Side-chain changes in a nanobody directed at ribosomal protein eS1

The surface covered by the nanobody comprised two loops, a short stretch of strand and parts of the nearby helices, and it mixed charged, polar and hydrophobic residues. It belonged to small ribosomal subunit protein eS1 from unclassified Theionarchaea, and the sequence used may represent one domain of that protein.

Target sequence: MARQRKKDPWKSKQWYNIYAPSMFGKQHIGETPTDDPKKLIGRTIDVTGKDLSGDFKKSHIKMYFKINEVTGNEAHTEFVCHEVSRSYMRAQIRRRNTKVEAIADIATKDGKKARVTVAGLCYRTTTSKQEVALRKAISESIIQAASHLTLEQFVQELFLSKVASDAFRNAKSVYPLRRVEIVKAKVI

Starting nanobody: QVQLQESGGGLVQPGGSLRLSCAASGFTFELFEMNWVRQAPEKGLEWVSAIDSGDGETYYKDSVKGRFTVSRDNAKNTLYLQMNSLKPEDAAQYYCAKAGRSPYESSKYRGQGTQVTVSS

Co-folded model of the target and the binder:
Amino acid sequence: MARQRKKDPWKSKQWYNIYAPSMFGKQHIGETPTDDPKKLIGRTIDVTGKDLSGDFKKSHIKMYFKINEVTGNEAHTEFVCHEVSRSYMRAQIRRRNTKVEAIADIATKDGKKARVTVAGLCYRTTTSKQEVALRKAISESIIQAASHLTLEQFVQELFLSKVASDAFRNAKSVYPLRRVEIVKAKVI
Amino acid sequence: QVQLQESGGGLVQPGGSLRLSCAASGFTFELFEMNWVRQAPEKGLEWVSAIDSGDGETYYKDSVKGRFTVSRDNAKNTLYLQMNSLKPEDAAQYYCAKAGRSPYESSKYRGQGTQVTVSS
Repeated sequence: MARQRKKDPWKSKQWYNIYAPSMFGKQHIGETPTDDPKKLIGRTIDVTGKDLSGDFKKSHIKMYFKINEVTGNEAHTEFVCHEVSRSYMRAQIRRRNTKVEAIADIATKDGKKARVTVAGLCYRTTTSKQEVALRKAISESIIQAASHLTLEQFVQELFLSKVASDAFRNAKSVYPLRRVEIVKAKVI
Repeated sequence: QVQLQESGGGLVQPGGSLRLSCAASGFTFELFEMNWVRQAPEKGLEWVSAIDSGDGETYYKDSVKGRFTVSRDNAKNTLYLQMNSLKPEDAAQYYCAKAGRSPYESSKYRGQGTQVTVSS
């Protein structure tokens, strides 16, 4: 006859502080109660770019961090994903503009891998040949940039729009671009 | 641990200039909006200026616009406030502040301040 075991009445929930990765200065990003800190491992927390940095112009960015370590009452995280809101992306597309999406599978110099989805926003419609050339120019720029950076540095340059700016500079000679936007970057 | 240290305050005549500096450590300076706030005796904190992350845009309280210039040197982890055409009403303790998740958290991340005194 199996009986359900009573939960130990001596265990109580304690509050754990959640911190961003070292790349964002271990900033406090939340808190959560639990009776078992091992339950926190693997949980993902999302933070807007504005909440993370205070910069209003980063409100369209969402950062995803996963708890990978709990020490004392502190839960520490690692970067998982950088994503731009769909409503922001929709607002960037003008009538008569063409969006060309490229995918770059990058490897950083510290051996980390990520998939980066990038949008090139063109002033005019494009031919299939022009789209292929744009995708190649954009993806090669991002792959090359990542190869010289650690994952930490790459994510910081993503957040500061430096990766997008470099890709724009490198790709605008192929076809008139209005801008380049990093839509998503996710660690593989 | 976040550390901010302001310097460059002092006594100046009306119409004079001062340049404030804020040395930052314990966080990746370039990623954050930075602010200057000030407090005159028996008054609350007053927001003065902000600069966005990276080499971002600058913002100013109306009363200082055109006279004050905020800037940052991300390589040196240093925030600056160039104050020109100083007026007696600018006299205050000036603090640099790292932006946080909310205004309340932003008030927690500031230095000891530097005193600006304008003789009238």

All structures were predicted, and every effect on binding came from a computed interface score rather than an experiment. Residues were numbered sequentially along each chain, not by an antibody scheme. Target residues are marked as such, and all others belong to the binder.

1. F27->I + E57->D, in CDR1 and CDR2, ranked higher than the starting design. The starting nanobody could not be placed reliably on the target, whereas the variant docked with D57 in a salt bridge to target K57 and I27 just grazing target G25. The shorter acid may have positioned its charge well for the lysine, although neither change was tested alone. Both were carried forward.

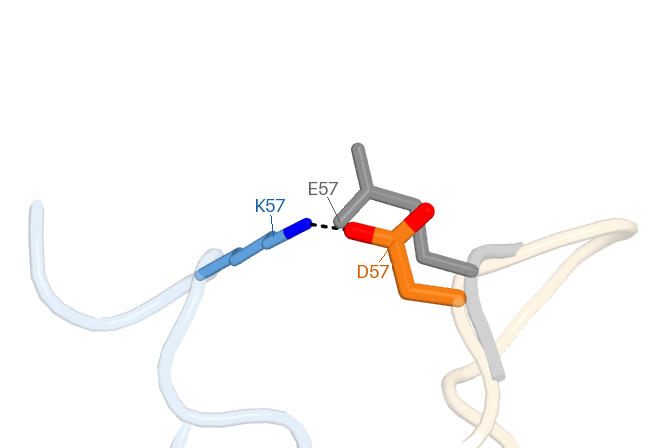
E57->D beside target K57, with the old side chain in gray, the new one in orange and target residues in blue. Only one of the repeated predictions is pictured each time, with dashes for its possible hydrogen bonds; the text counts only contacts that most of the models share.

2. S53->G + R101->S, in CDR2 and CDR3, was far inferior by the score to the best design so far and was dropped. Binder S53 had lain against target D55 and hydrogen-bonded to it through both backbone and side chain. R101 had bonded to the backbone of target I29 and contacted target D51. With the hydroxyl and the long basic side chain gone, no reliable binding mode emerged, and either loss could have been responsible.

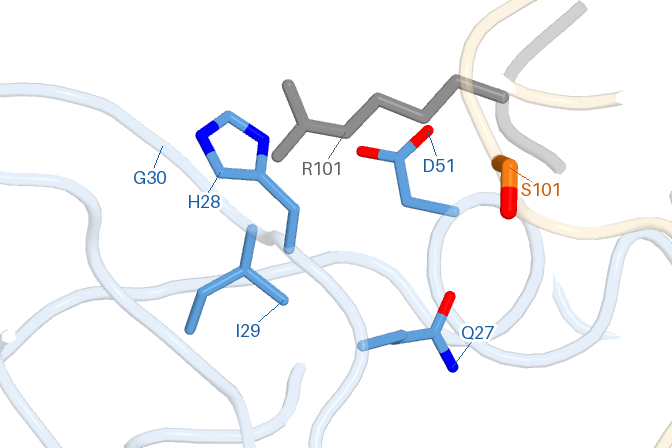
R101->S, overlaid on the earlier pose, with target Q27, H28, I29, G30 and D51.

3. E33->Y + D52->N, in CDR1 and CDR2, left the ranking essentially unchanged and was not adopted. Y33 kept the main-chain hydrogen bond to target S53 and extended its contact from target G54 to target D55 and F56. N52 removed a negative charge from beside target D55, but binder S53 lost its backbone bond to that aspartate. Gains and losses may have cancelled.

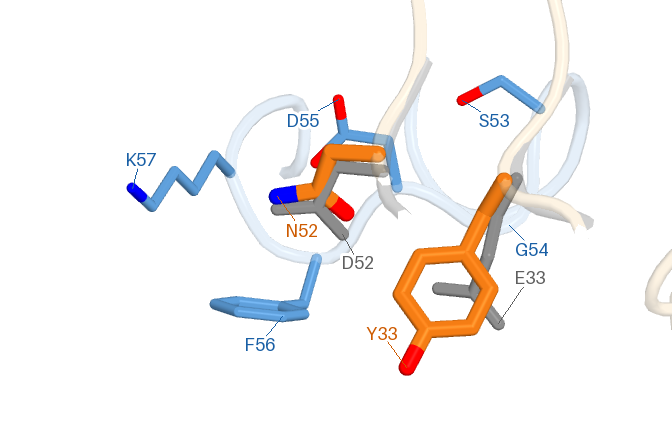
E33->Y + D52->N with target residues S53 through K57.

4. Made alone, D52->Y ranked far lower and was discarded. D52 had rested against target D55 despite their like charges, and with tyrosine the model no longer settled on a pose. Any relief of repulsion was probably outweighed by the difficulty of fitting an aromatic ring against this loop.

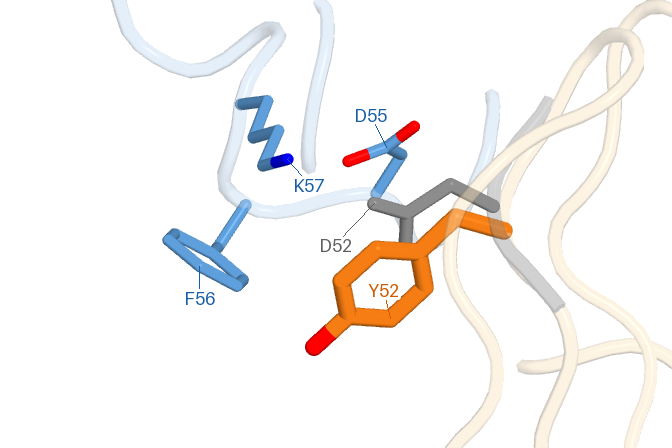
D52->Y with target D55, F56 and K57.

5. The score placed E30->M + R101->D, in CDR1 and CDR3, far below the best design so far, which stood. Methionine could not reproduce the salt bridge from E30 to target K162, and aspartate put an acid where R101 had touched the acidic target D51. Either electrostatic change might explain why the variant could not be docked with confidence.

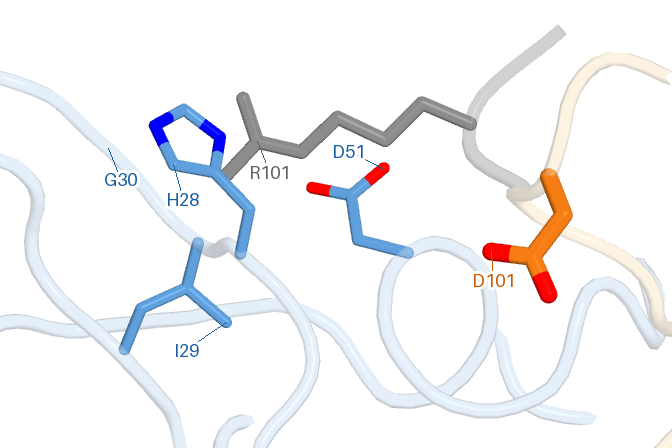
R101->D, overlaid on the earlier pose, with target H28, I29, G30 and D51.

6. The single change E30->W was inferior by the score and was not kept. Glutamate had lain along target L160 while pairing with target K162, whereas the tryptophan variant had no dependable placement. A large hydrophobic ring apparently could not substitute for a flexible acid, even next to a leucine.

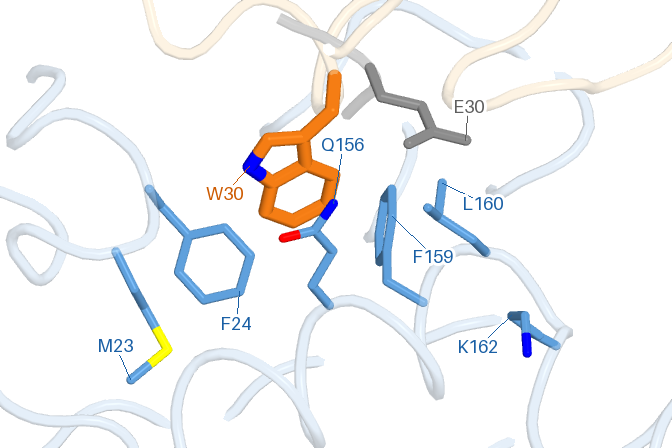
E30->W with target M23, F24, Q156, F159, L160 and K162.

7. With E33->A, the nanobody ranked far higher and became the best design so far. Alanine preserved the main-chain bond to target S53 and the contact with target G54, and it also reached target D55. In CDR3, A99 came to rest against target G54. Removing a long acidic side chain near target D55 probably let the binder sit closer to this loop, with less repulsion and without the bulk of the tyrosine in step 3.

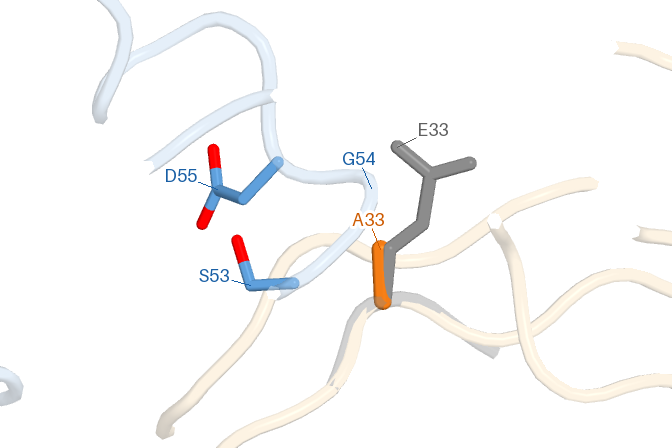
E33->A with target S53, G54 and D55.

8. D52->R + Y59->D, both in CDR2, ranked lower and was set aside. Arginine formed a salt bridge with target D55, but it also brought a positive charge close to target K57, with which D52 had been paired. D59 lost the tyrosine's light contact with that lysine. Because the target loop carried both charges, reversing the charge at position 52 seemed to exchange one repulsion for another, though the change at 59 may also have contributed.

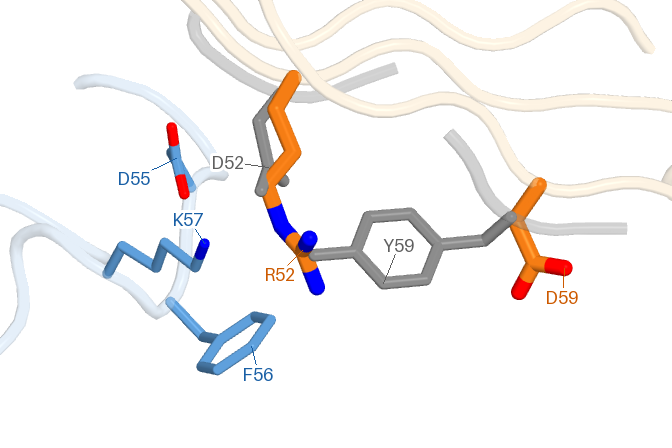
D52->R + Y59->D with target D55, F56 and K57.

9. Y109->F, in CDR3, was about level by the score, so tyrosine stayed. Y109 had only brushed target Q27 and H28, and phenylalanine settled against target Q27. The hydroxyl appeared to matter little at this edge of the interface.

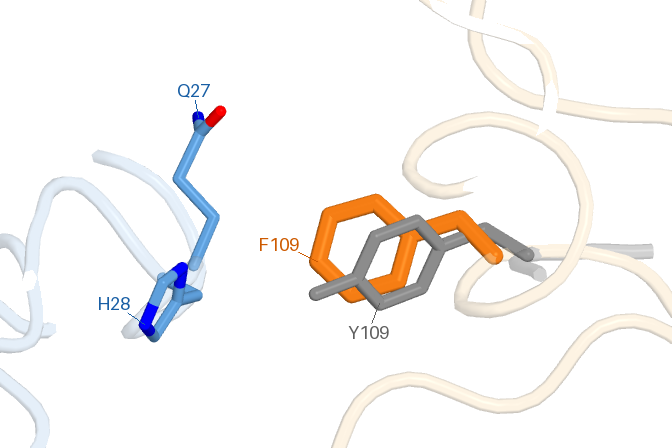
Y109->F with target Q27 and H28.

10. Binder S53->M proved far inferior by the score and was rejected. The serine's hydrogen bonds to target D55 disappeared, and methionine found no lasting contact in their place. The nanobody also shifted, and L31 parted from target F159. Together with step 2, this suggested that a small hydrogen-bond donor at position 53 helped fix the whole pose.

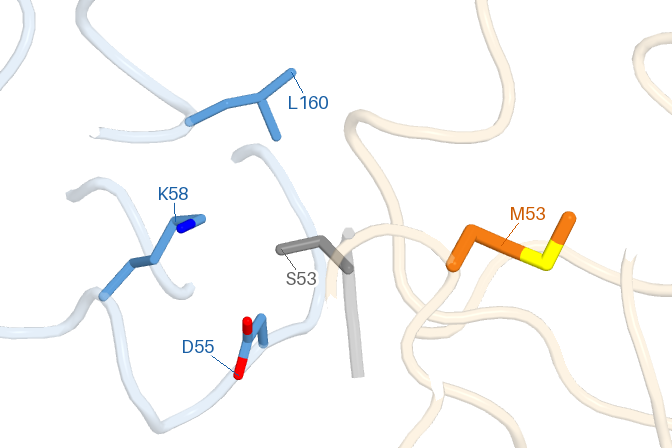
Binder S53->M with target D55, K58 and L160.

11. A lower rank followed E30->D + G100->T, in CDR1 and CDR3, and neither change was retained. Aspartate kept the charge but, being one methylene shorter, lost the salt bridge to target K162 and only skimmed target L160. Threonine lost the glycine's faint contacts with target K50, D51 and G54. Insufficient reach at 30 and added bulk at 100 were both plausible causes.

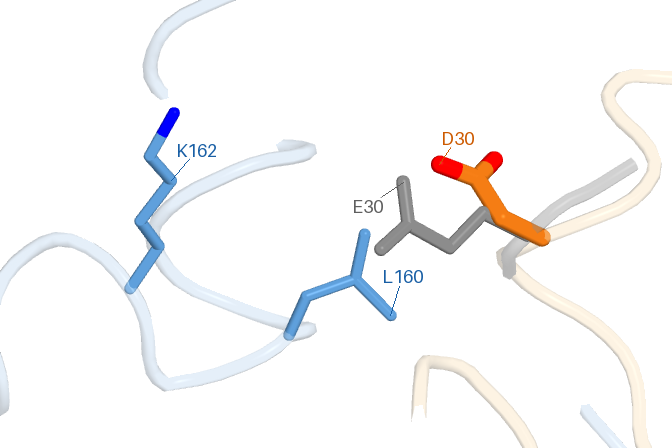
E30->D with target L160 and K162.

12. E30->H + Y104->E, in CDR1 and CDR3, ranked far lower and was dropped. Histidine still lay against target L160 but made no salt bridge to target K162. Nearby, T28 lost its hydrogen bond and packing with target Q156, and L31 lost target F159. Position 104 had no stable contact before or after, so the contacts pointed to a loosened CDR1, although an indirect effect of E104 could not be excluded.

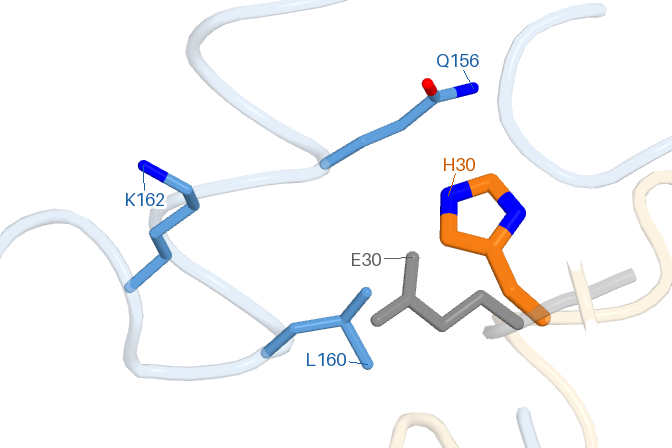
E30->H with target Q156, L160 and K162.

13. Within CDR1, E30->H + A33->F was far inferior by the score, leaving the best design so far in place. The variant yielded no trustworthy pose. It lacked the acid that had paired with target K162 and carried a ring where alanine had fitted against target G54 and D55. Since tyrosine had been tolerated at 33 in step 3, the ring could not be assumed to be the cause.

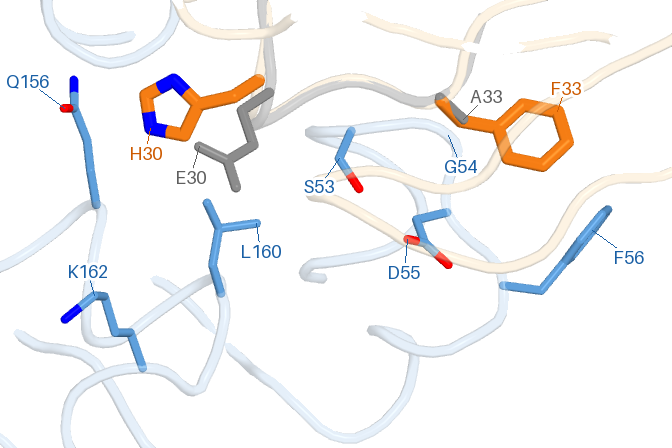
E30->H + A33->F with target S53 through F56, Q156, L160 and K162.

14. T28->P + A99->G, in CDR1 and CDR3, was superior by the score, and both changes were carried forward. Proline gave up the threonine's hydrogen bond to target Q156 and lay instead against target F24 and G25, a setting suited to its nonpolar ring. G99 only lightly touched target Q27, S53 and G54, while F32 gained contact with target Q27. L31 lost target F159, and D52 lost its salt bridge to target K57. Closer packing on the loop around target F24 may have outweighed these losses, but the credit could not be divided between the changes.

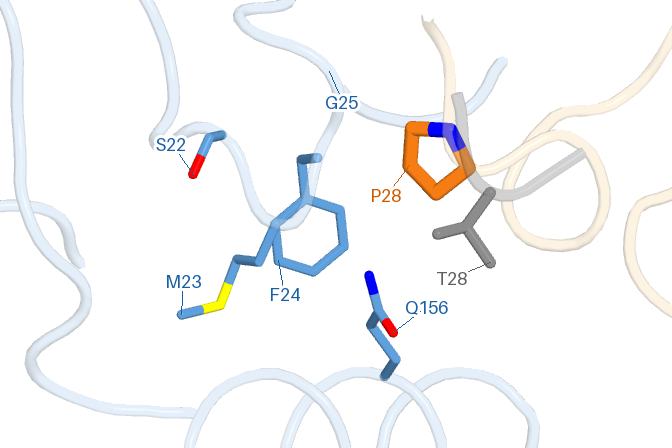
T28->P with target S22, M23, F24, G25 and Q156.

15. I27->F + D52->N, in CDR1 and CDR2, ranked higher and became the best design so far. The restored F27 made only glancing contact with target G25, where I27 no longer had a steady partner. N52 replaced the like-charge pairing with hydrogen bonds to target D55 and the backbone of target F56. Y59 also came against target F56, and the G99 backbone bonded to target Q27. An amide of aspartate's size that can donate hydrogen bonds plausibly suited this loop, although it was not tested alone and had brought no net gain alongside Y33.

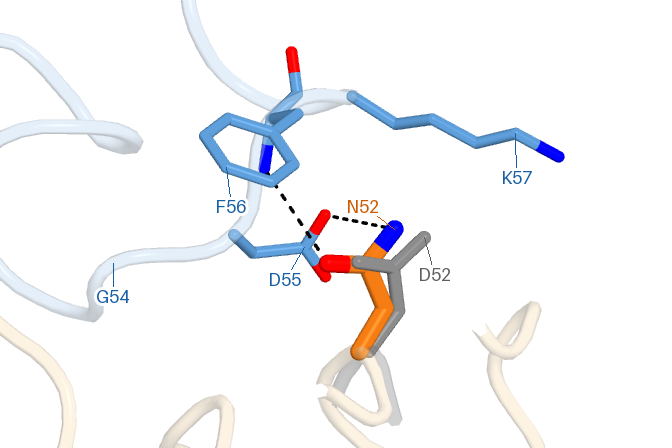
D52->N with target G54, D55, F56 and K57.

16. The double reversion P28->T + N52->D ranked far lower and was not kept. T28 regained its bond to target Q156, and L31 its contact with target F159, but the proline's packing on target F24 and G25 was gone. D52 again placed its charge beside target D55 without the amide's hydrogen bonds, and Y59 left target F56. The recovered helix contacts appeared to be worth less than the lost loop contacts.

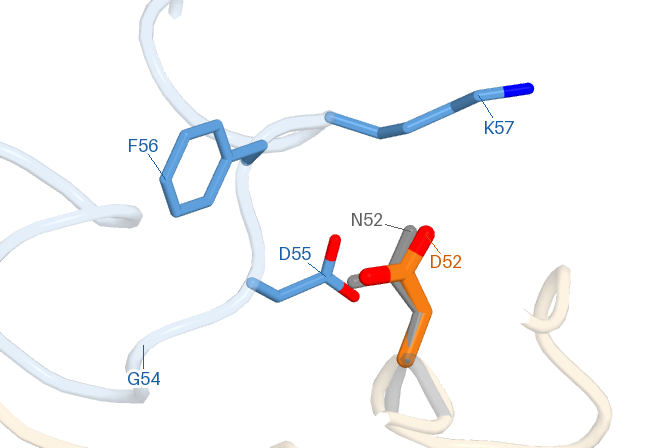
N52->D with target G54, D55, F56 and K57.

17. R101->T + Y109->D, both in CDR3, made no clear difference to the rank and was not adopted. In this pose R101 lay against target D51 and shared a main-chain hydrogen bond with it, and threonine preserved both interactions. D109 lost the tyrosine's slight contacts with target Q27 and H28, and the G99 bond to target Q27 also went, at little apparent cost. Arginine itself therefore seemed dispensable in this background.

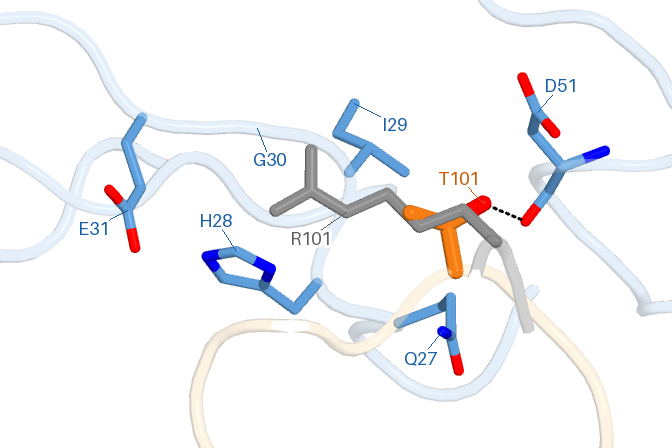
R101->T with target Q27 through E31 and D51.

The best design overall came from step 15. It differed from the start by T28->P + E33->A + D52->N + E57->D + A99->G, ranked far higher, and had a confidently predicted interface.

Final nanobody: QVQLQESGGGLVQPGGSLRLSCAASGFPFELFAMNWVRQAPEKGLEWVSAINSGDGDTYYKDSVKGRFTVSRDNAKNTLYLQMNSLKPEDAAQYYCAKGGRSPYESSKYRGQGTQVTVSS

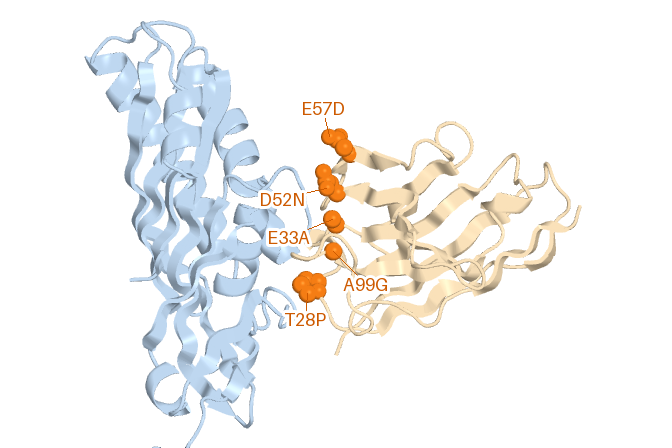
The final complex, with the target in pale blue, the binder in pale orange and side chains that differ from the start as orange spheres.

The predictions favored a binder that met the loop around target D55 with compact side chains. These were alanine at 33, whose backbone bonded to target S53, serine at 53 and asparagine at 52 as hydrogen-bond partners for target D55, and aspartate at 57 opposite target K57. Y59 added aromatic contact with target F56. In CDR1 they favored glutamate at 30, long enough to pass target L160 and reach target K162, and nonpolar P28, L31 and F32 around target F24. CDR3 contributed hydrogen bonds from K98 and the G99 backbone to target Q27, and from the backbone at 101 to target D51, with some side-chain latitude at 101 and 109.

Single changes supported the choices at 30, 33 and 53, whereas P28, N52, D57 and G99 were each introduced with a second change. The predictions argued against an acid at 33, a bulky or charged residue at 52, and replacement of either E30 or binder S53.